Reshaping a nanobody against a Micrococcales thioesterase

The surface this nanobody covered in the starting model had three parts: a glycine-rich loop, a helical stretch with exposed hydrophobic side chains, and neighbouring strands. All structures and binding outcomes here were computed, and none was measured.

The target, a thioesterase from Micrococcales: MSRQLHLARLTARPRAAIPGQGLFDPSVTHLRVHPGDLDVFRHVNNGVYLQMMDVARTNLIADLGGSALLRERGWYPVVASSTVSYKRSLRLWQRFTITSRVLGWDPRVVYVEQEFTRAGQHVARARGRKRPT

The starting nanobody: EVQLQASGGGFVQPGGSLRLSCAASGSSLSRYPMGWFRQAPGKEREFVSAIMPSGSGRSYYADSVKGRFTISRDNSKNTVYLQMNSLRAEDTATYYCAPLFAALFPGGYDYWGQGTQVTVSS

Structure prediction before any mutation:
């Protein structure tokens, strides 16, 4: 299943909000590398990392109780800009997590950090701004 | 369509108190993280306080207001409050309420409304 289809499904049926989840508490998304995530060299395509981050940010919003807004508006999270640092590769069938957290915001943008980990080891880190388009 | 109205502002002496209200119509606020923001003339709009959806109970404050301001929620009235104590001249601003995700969605600025003016002067 493509990550675009994965994201569309989560937007239509967001996961339940976490009781007691605070604004700066991490949101954890568990994923596994599927064949559709790989390029011809059998590495996760850099664009797919961005799509996986979109999935995790949808869960971040849902965990904080924002799922009704997602359904009401019918949109995907949009990133105004991002910086991604890659340290380790992910391979087929590997399980990993994306931990997403709000760093702060102003009225126009939300600052978000997302970290990929596998077996407790850092894989990649991204920091980005998110605003409406 | 959700419409938000901030009210309760006014003129107050330093050390005084005010309570702001953010009432909504058209949709329940209970499921949204809600925030208060303020903008002084010539400055950018800044974060003041946030409250998580019902059930979590967590509240957050900018360092400049921590210990002086208290955010709360009354879901039966579909209203969020900001109790402002020990007010200072630097708290003078127009105060706005909005869902924390308003900036993330198309049309998010529609949630801001006109705000309510707070003026603290000796």
């Amino acid at each position: 299943m493509s990550r675009q289809l994965h994201l569309a499904r989560l937007t239509a049926r967001p996961r339940a909000a976490i009781p007691g989840q605070g604004l700066f508490d991490p949101s954890v998304t568990h994923l596994r590398v599927h064949p559709g995530d790989l390029d011809v060299f059998r590495h996760v395509n850099n664009g797919v990392y961005l799509q996986m981050m979109d999935v995790a940010r949808t869960n971040l919003i849902a965990d904080l109780g924002g799922s009704a807004l997602l359904r009401e508006r019918g949109w995907y999270p949009v990133v105004a800009s991002s910086t991604v640092s890659y340290k380790r590769s992910l391979r087929l069938w590997q399980r990993f997590t994306i931990t997403s957290r709000v760093l702060g915001w102003d009225p126009r943008v939300v600052y978000v950090e997302q970290e990929f980990t596998r077996a407790g080891q850092h894989v990649a880190r991204a920091r980005g701004r998110k605003r409406p388009t | 369509e959700v419409q938000l109205q901030a009210s309760g502002g006014g003129f107050v002496q330093p050390g005084g108190s005010l309570r702001l209200s953010c009432a909504a119509s058209g949709s329940s606020l209970s499921r949204y993280p809600m925030g208060w923001f303020r903008q002084a003339p010539g400055k950018e709009r800044e974060f003041v306080s946030a409250i998580m959806p019902s059930g979590s109970g967590r509240s957050y404050y900018a360092d400049s207001v921590k210990g002086r301001f208290t955010i709360s929620r009354d879901n039966s009235k579909n209203t969020v409050y900001l109790q402002m104590n020990s007010l200072r001249a630097e708290d003078t601003a127009t105060y706005y309420c909005a869902p924390l995700f308003a900036a993330l969605f198309p049309g998010g600025y529609d949630y801001w409304g006109q705000g309510t003016q707070v003026t603290v002067s000796s």

Numbering runs sequentially along each chain, without an antibody scheme. Every swap was in the binder, and each design was made from the baseline, the best so far.

We begin with F101->Y/Y111->I, in CDR3. Compared with the baseline, this design lost predicted affinity. F101 had rested on target I61, L64 and G66, while Y111 lay against target L69 and hydrogen-bonded to R73. The swaps added a hydroxyl at a greasy site and removed a hydrogen-bonding group. Either could have hurt, but the model could not place the variant reliably.

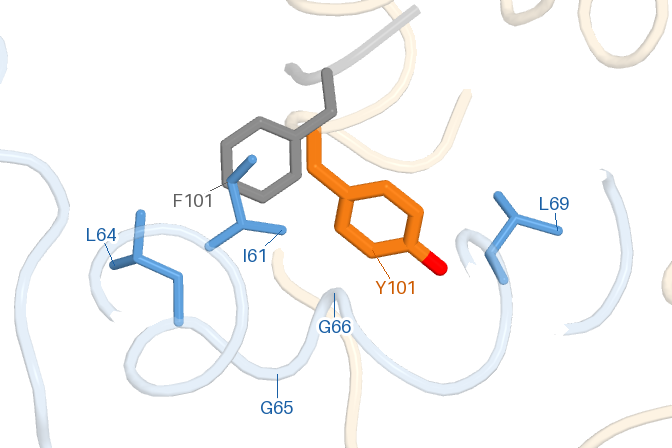
F101->Y by target I61, L64 and G66, with the old side chain gray, the new one orange and target residues blue. In every panel, a dashed line is a polar contact in that particular model; only those that persist from model to model count as bonds in the text.

Think of S56->G/R58->I, in CDR2, as roughly neutral for predicted binding. S56 had touched target G20, and R58 had covered target G22 and formed a salt bridge with D25. Isoleucine cannot form that bridge, so the old contacts did not explain the tie, and the new pose was uncertain. The baseline stayed.

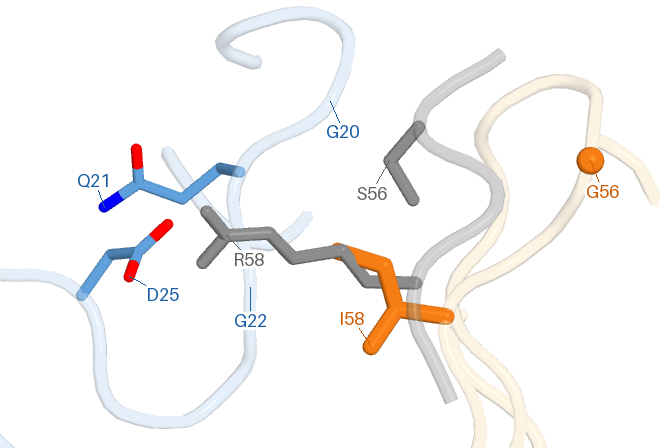
S56->G/R58->I by target G20, Q21, G22 and D25.

Next came M52->Q/P99->V, and predicted affinity worsened. M52 had nestled against target G22, L23 and L64, whereas P99 only grazed target L69. A polar amide may have suited those leucines poorly, though no dependable pose emerged to test that.

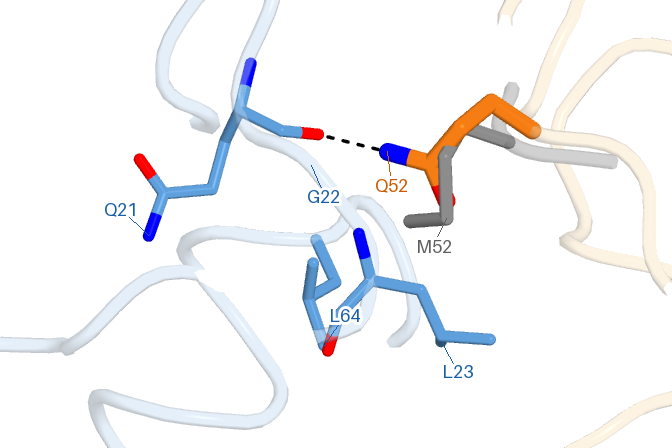
M52->Q by target G22, L23 and L64.

As for S56->N/P106->A, modelled binding improved. N56 kept the contact with target G20 and added a hydrogen bond to the Q21 backbone, a plausible use of an amide beside an exposed loop. Position 106 stayed at the fringe, near target W75 and T133. Binder M52 left target G22 and binder F101 left target I61. Neither swap was tested alone, and both entered the baseline.

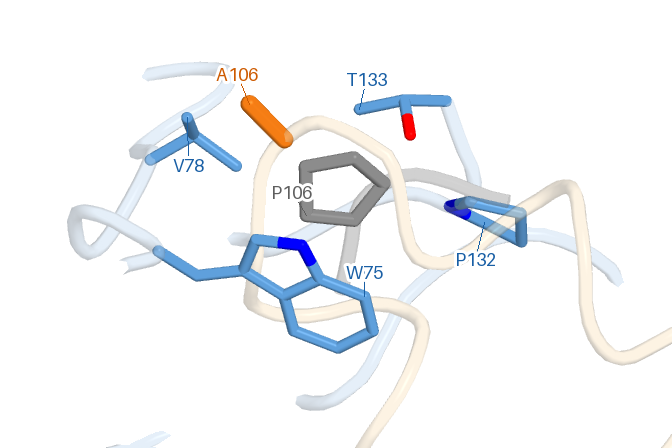
P106->A by target W75, V78, P132 and T133.

Against that baseline, the binder carrying P33->A/A106->P showed a large loss of predicted affinity. P33 had only brushed target L64, G65 and G66, and A106 was similarly peripheral. Such light contacts explained little, and the variant had no trustworthy pose. Moving a proline out of one loop and into another may have changed their shapes.

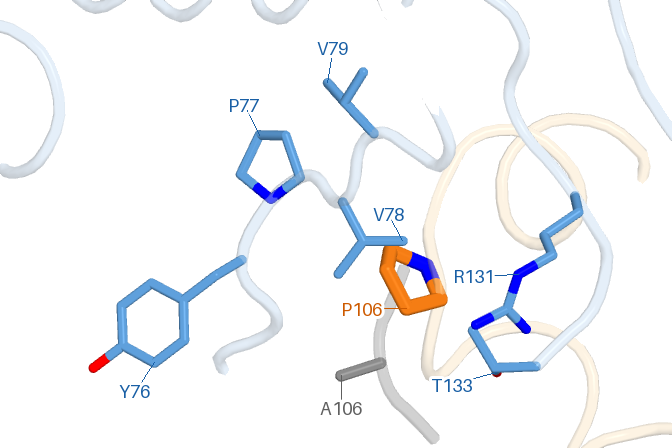
A106->P, overlaid on the earlier pose, by target Y76, P77, V78 and T133.

Consider S28->T/F105->S a downgrade to predicted binding. Position 28 made no lasting contact with either side chain. F105 had leaned on target I61, while serine sat against target W75. Binder F101 regained target I61 and the binder's G107 backbone bonded to target W75, but these apparently could not make up for a large hydrophobic ring.

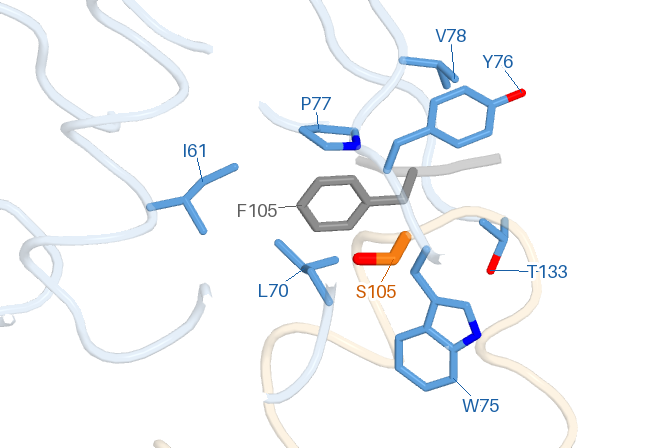
F105->S by target I61, L70, W75 and P77.

Then came P33->L/L104->K, and computed affinity fell. L104 had sat on target V110, a nonpolar partner likely to suit a charged lysine poorly. Leucine also added bulk where P33 had skimmed the target's helical stretch. With no reliable pose, both explanations remained guesses.

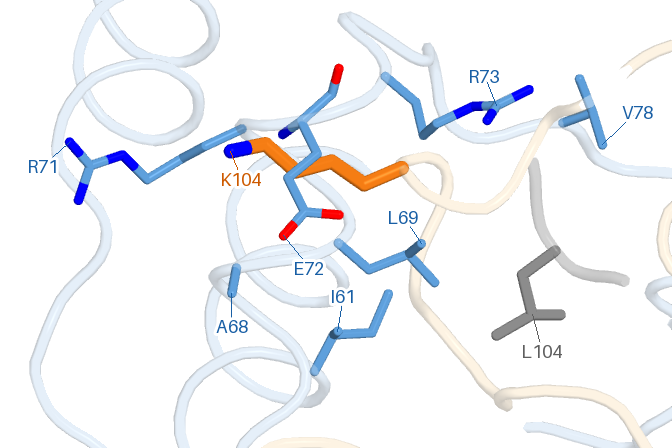
L104->K, overlaid on the earlier pose, near target I61, L69, E72 and R73.

On the matter of F101->L/L104->I, predicted binding improved greatly. F101 had contacted target L64, and leucine reached both L64 and G66. L104 had contacted target V110, and isoleucine added target W105. Binder Y109 also settled onto target W75. Both swaps kept the hydrophobic character and changed the shape, which suggested a closer fit. This became the baseline.

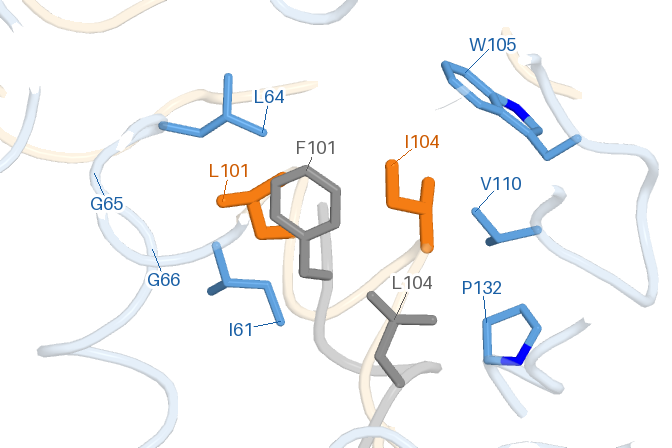
F101->L/L104->I by target L64, G66, W105 and V110.

Relative to it, the design with P99->A/L101->F lost a great deal of predicted affinity. P99 now rested on target L69, a contact alanine gave up. Phenylalanine spread beyond target L64 and G66 onto G65 and L69, but the binder shifted. Binder R31 gained a salt bridge to target E72, while binder L100 came off target L23. New contacts evidently did not guarantee a better fit.

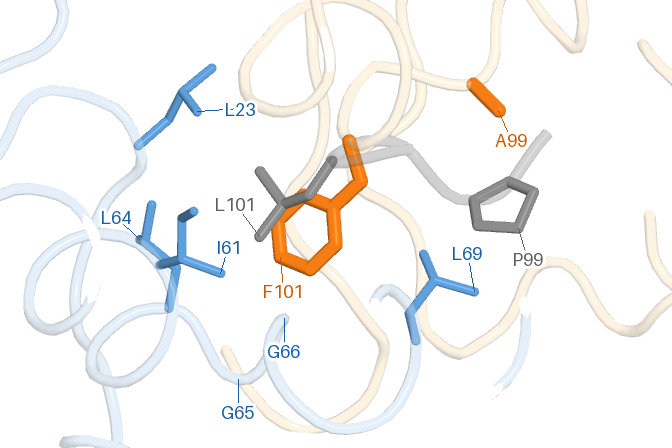
P99->A/L101->F by target L23, L64, G66 and L69.

Y32->T/F105->K amounted to a steep downgrade in modelled binding. Threonine kept tyrosine's contact with target L69. F105, however, had been lodged among target I61, V102, V110, V112 and K130, and lysine merely grazed target V78 and P132. The pose moved, and binder L101 lost target L64 and G66. As with serine, a polar replacement seemed unable to fill that largely hydrophobic pocket.

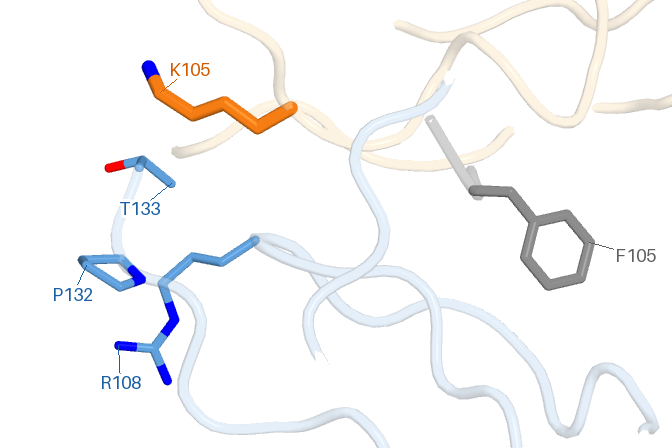
F105->K by target R108, P132 and T133, with the old binder overlaid on the new pose.

With L101->F/Y109->P, predicted affinity dropped sharply. Phenylalanine touched target L64 and G66 just as leucine had, but proline abandoned Y109's contact with target W75, and binder F105 lost target V110. Both returns to phenylalanine had now fared badly, which pointed toward leucine, although each came with another swap.

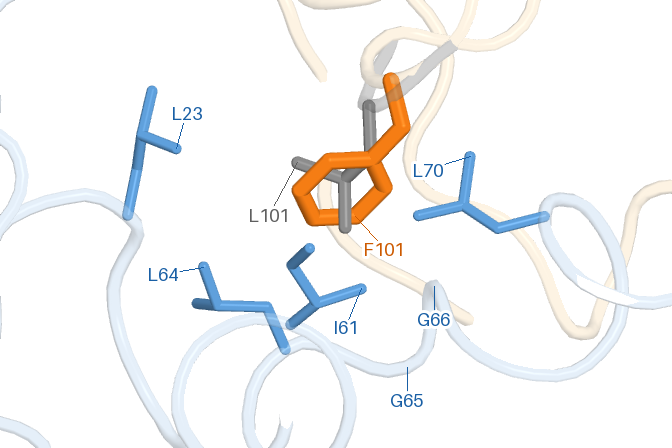
L101->F by target I61, L64, G65 and G66.

Turning to R31->G/G107->L, computed binding was essentially unaffected. R31 had only skirted target G65 and A68, and glycine stayed near G65. G107 had made a backbone hydrogen bond with target Y76, whereas leucine lay against target V78. The binder's F105 backbone gained a bond to target K130. These exchanges may have balanced out, and the baseline stayed.

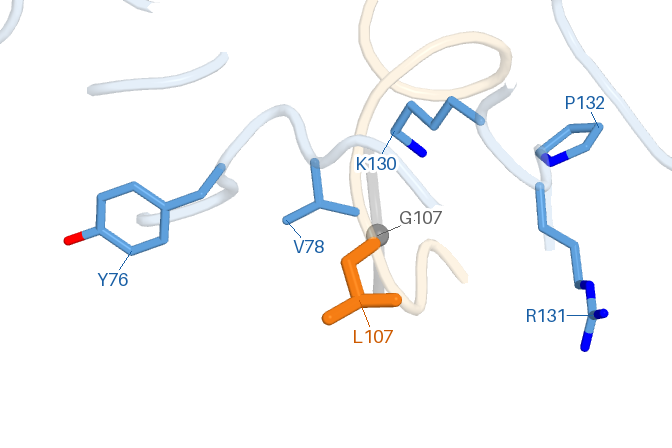
G107->L by target Y76, V78, K130 and P132.

Compared with the baseline, M52->D/Y109->M brought a loss of predicted affinity. M52 had only lightly touched the target's loop and L64, while aspartate met target G22 and bonded to the L23 backbone. Yet methionine at 109 lost target W75, and binder N56 lost target G20. Losing the tyrosine ring, or putting a charge near leucines, may have outweighed the new bond.

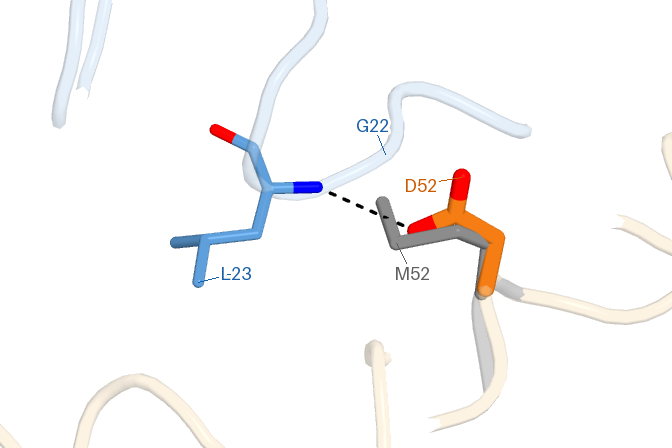
M52->D by target G22 and L23, with the old binder overlaid on the new pose.

Think of A102->Y/A103->Y as about even for predicted binding. Y102 touched target W75 as alanine had, and Y103 firmed up a faint contact with target P132. Meanwhile binder L101 lost target G66, and binder F105 traded target V110 for L60. There seemed to be room for the rings but no net benefit, and they were not kept.

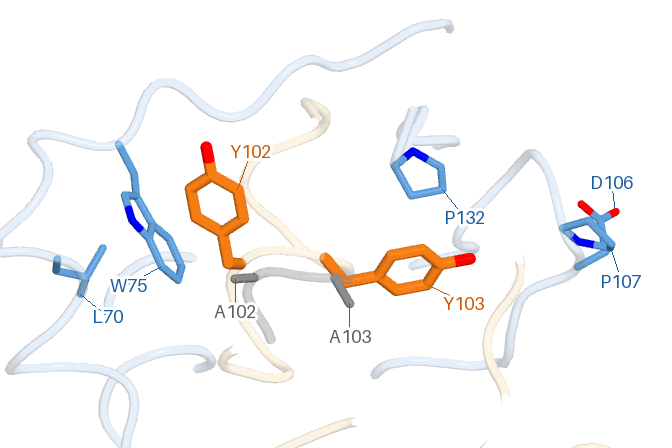
A102->Y/A103->Y by target L70, W75, P107 and P132.

Next was Y32->R/P53->M, and modelled affinity improved. Y32 had pressed on target L69, while arginine only brushed target A68 and E72, with no salt bridge seen. P53 had hardly reached target L64, but the longer, flexible methionine lay against target A17 and G65. That reach may have offset contacts lost elsewhere, including binder P99's with target L69. The pair became the baseline.

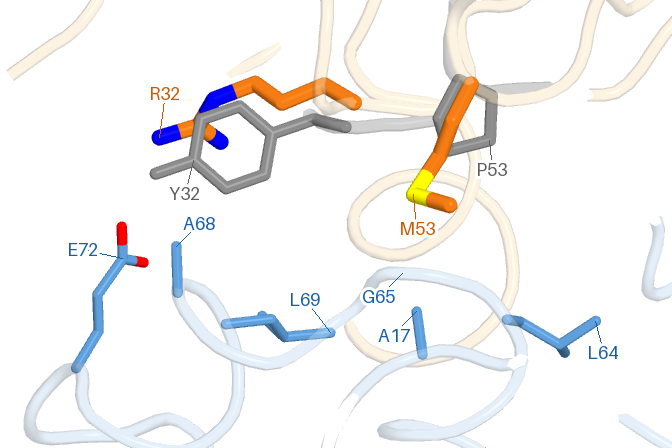
Y32->R/P53->M by target A17, G65, A68, L69 and E72.

For P33->V/Y111->L, predicted binding suffered badly. P33 had fitted against target G65, whereas valine just grazed target L64. Y111 had hydrogen-bonded to target E72, which leucine's side chain cannot do. In CDR2, M52, M53 and N56 also lost contacts with the target, suggesting a disturbance well beyond the swapped sites.

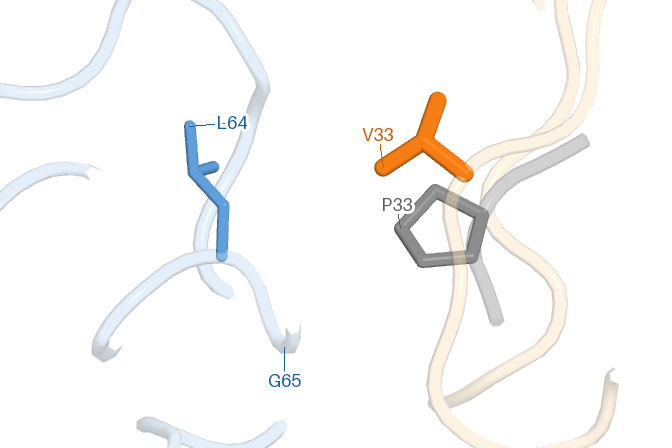
P33->V by target L64 and G65.

The best design was therefore the one that added Y32->R/P53->M to S56->N/P106->A and F101->L/L104->I. Its predicted binding was far better than the start's, with a confidently modelled interface.

Its sequence: EVQLQASGGGFVQPGGSLRLSCAASGSSLSRRPMGWFRQAPGKEREFVSAIMMSGNGRSYYADSVKGRFTISRDNSKNTVYLQMNSLRAEDTATYYCAPLLAAIFAGGYDYWGQGTQVTVSS

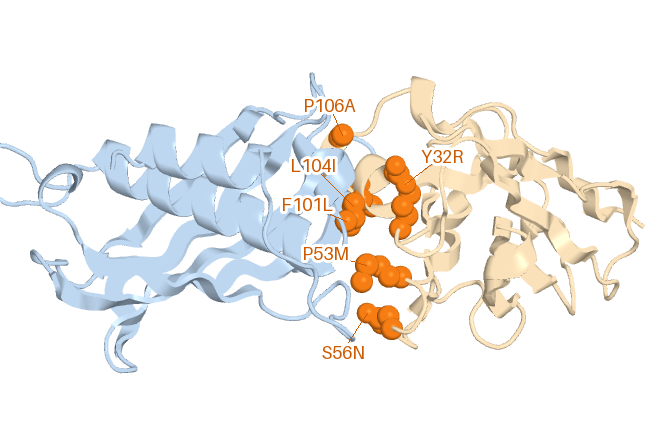
The final complex, with the target pale blue, the binder pale orange and side chains that differ from the start as orange spheres.

So what did this target want? The predictions favored hydrophobic side chains of the right shape in CDR3: leucine at 101 on target L64, isoleucine at 104 on target W105, and phenylalanine at 105 among target I61, V102, V110 and K130. In CDR2, they favored methionines at 52 and 53 against target L64, A17 and G65, and asparagine at 56 bonding to the target's loop backbone.

Binder Y60 and L100 on target L23, F47 on target W105, and E44 paired with target R108 also carried the interface, but were never varied. Binder R58 bridged to target D25, though its importance remained uncertain.

The predictions favored keeping binder P33 and the tyrosines at 109 and 111. They argued against polar or charged side chains at 52, 104 and 105, and against an aromatic ring at 101. Since swaps always came in pairs, each of these preferences remains an inference.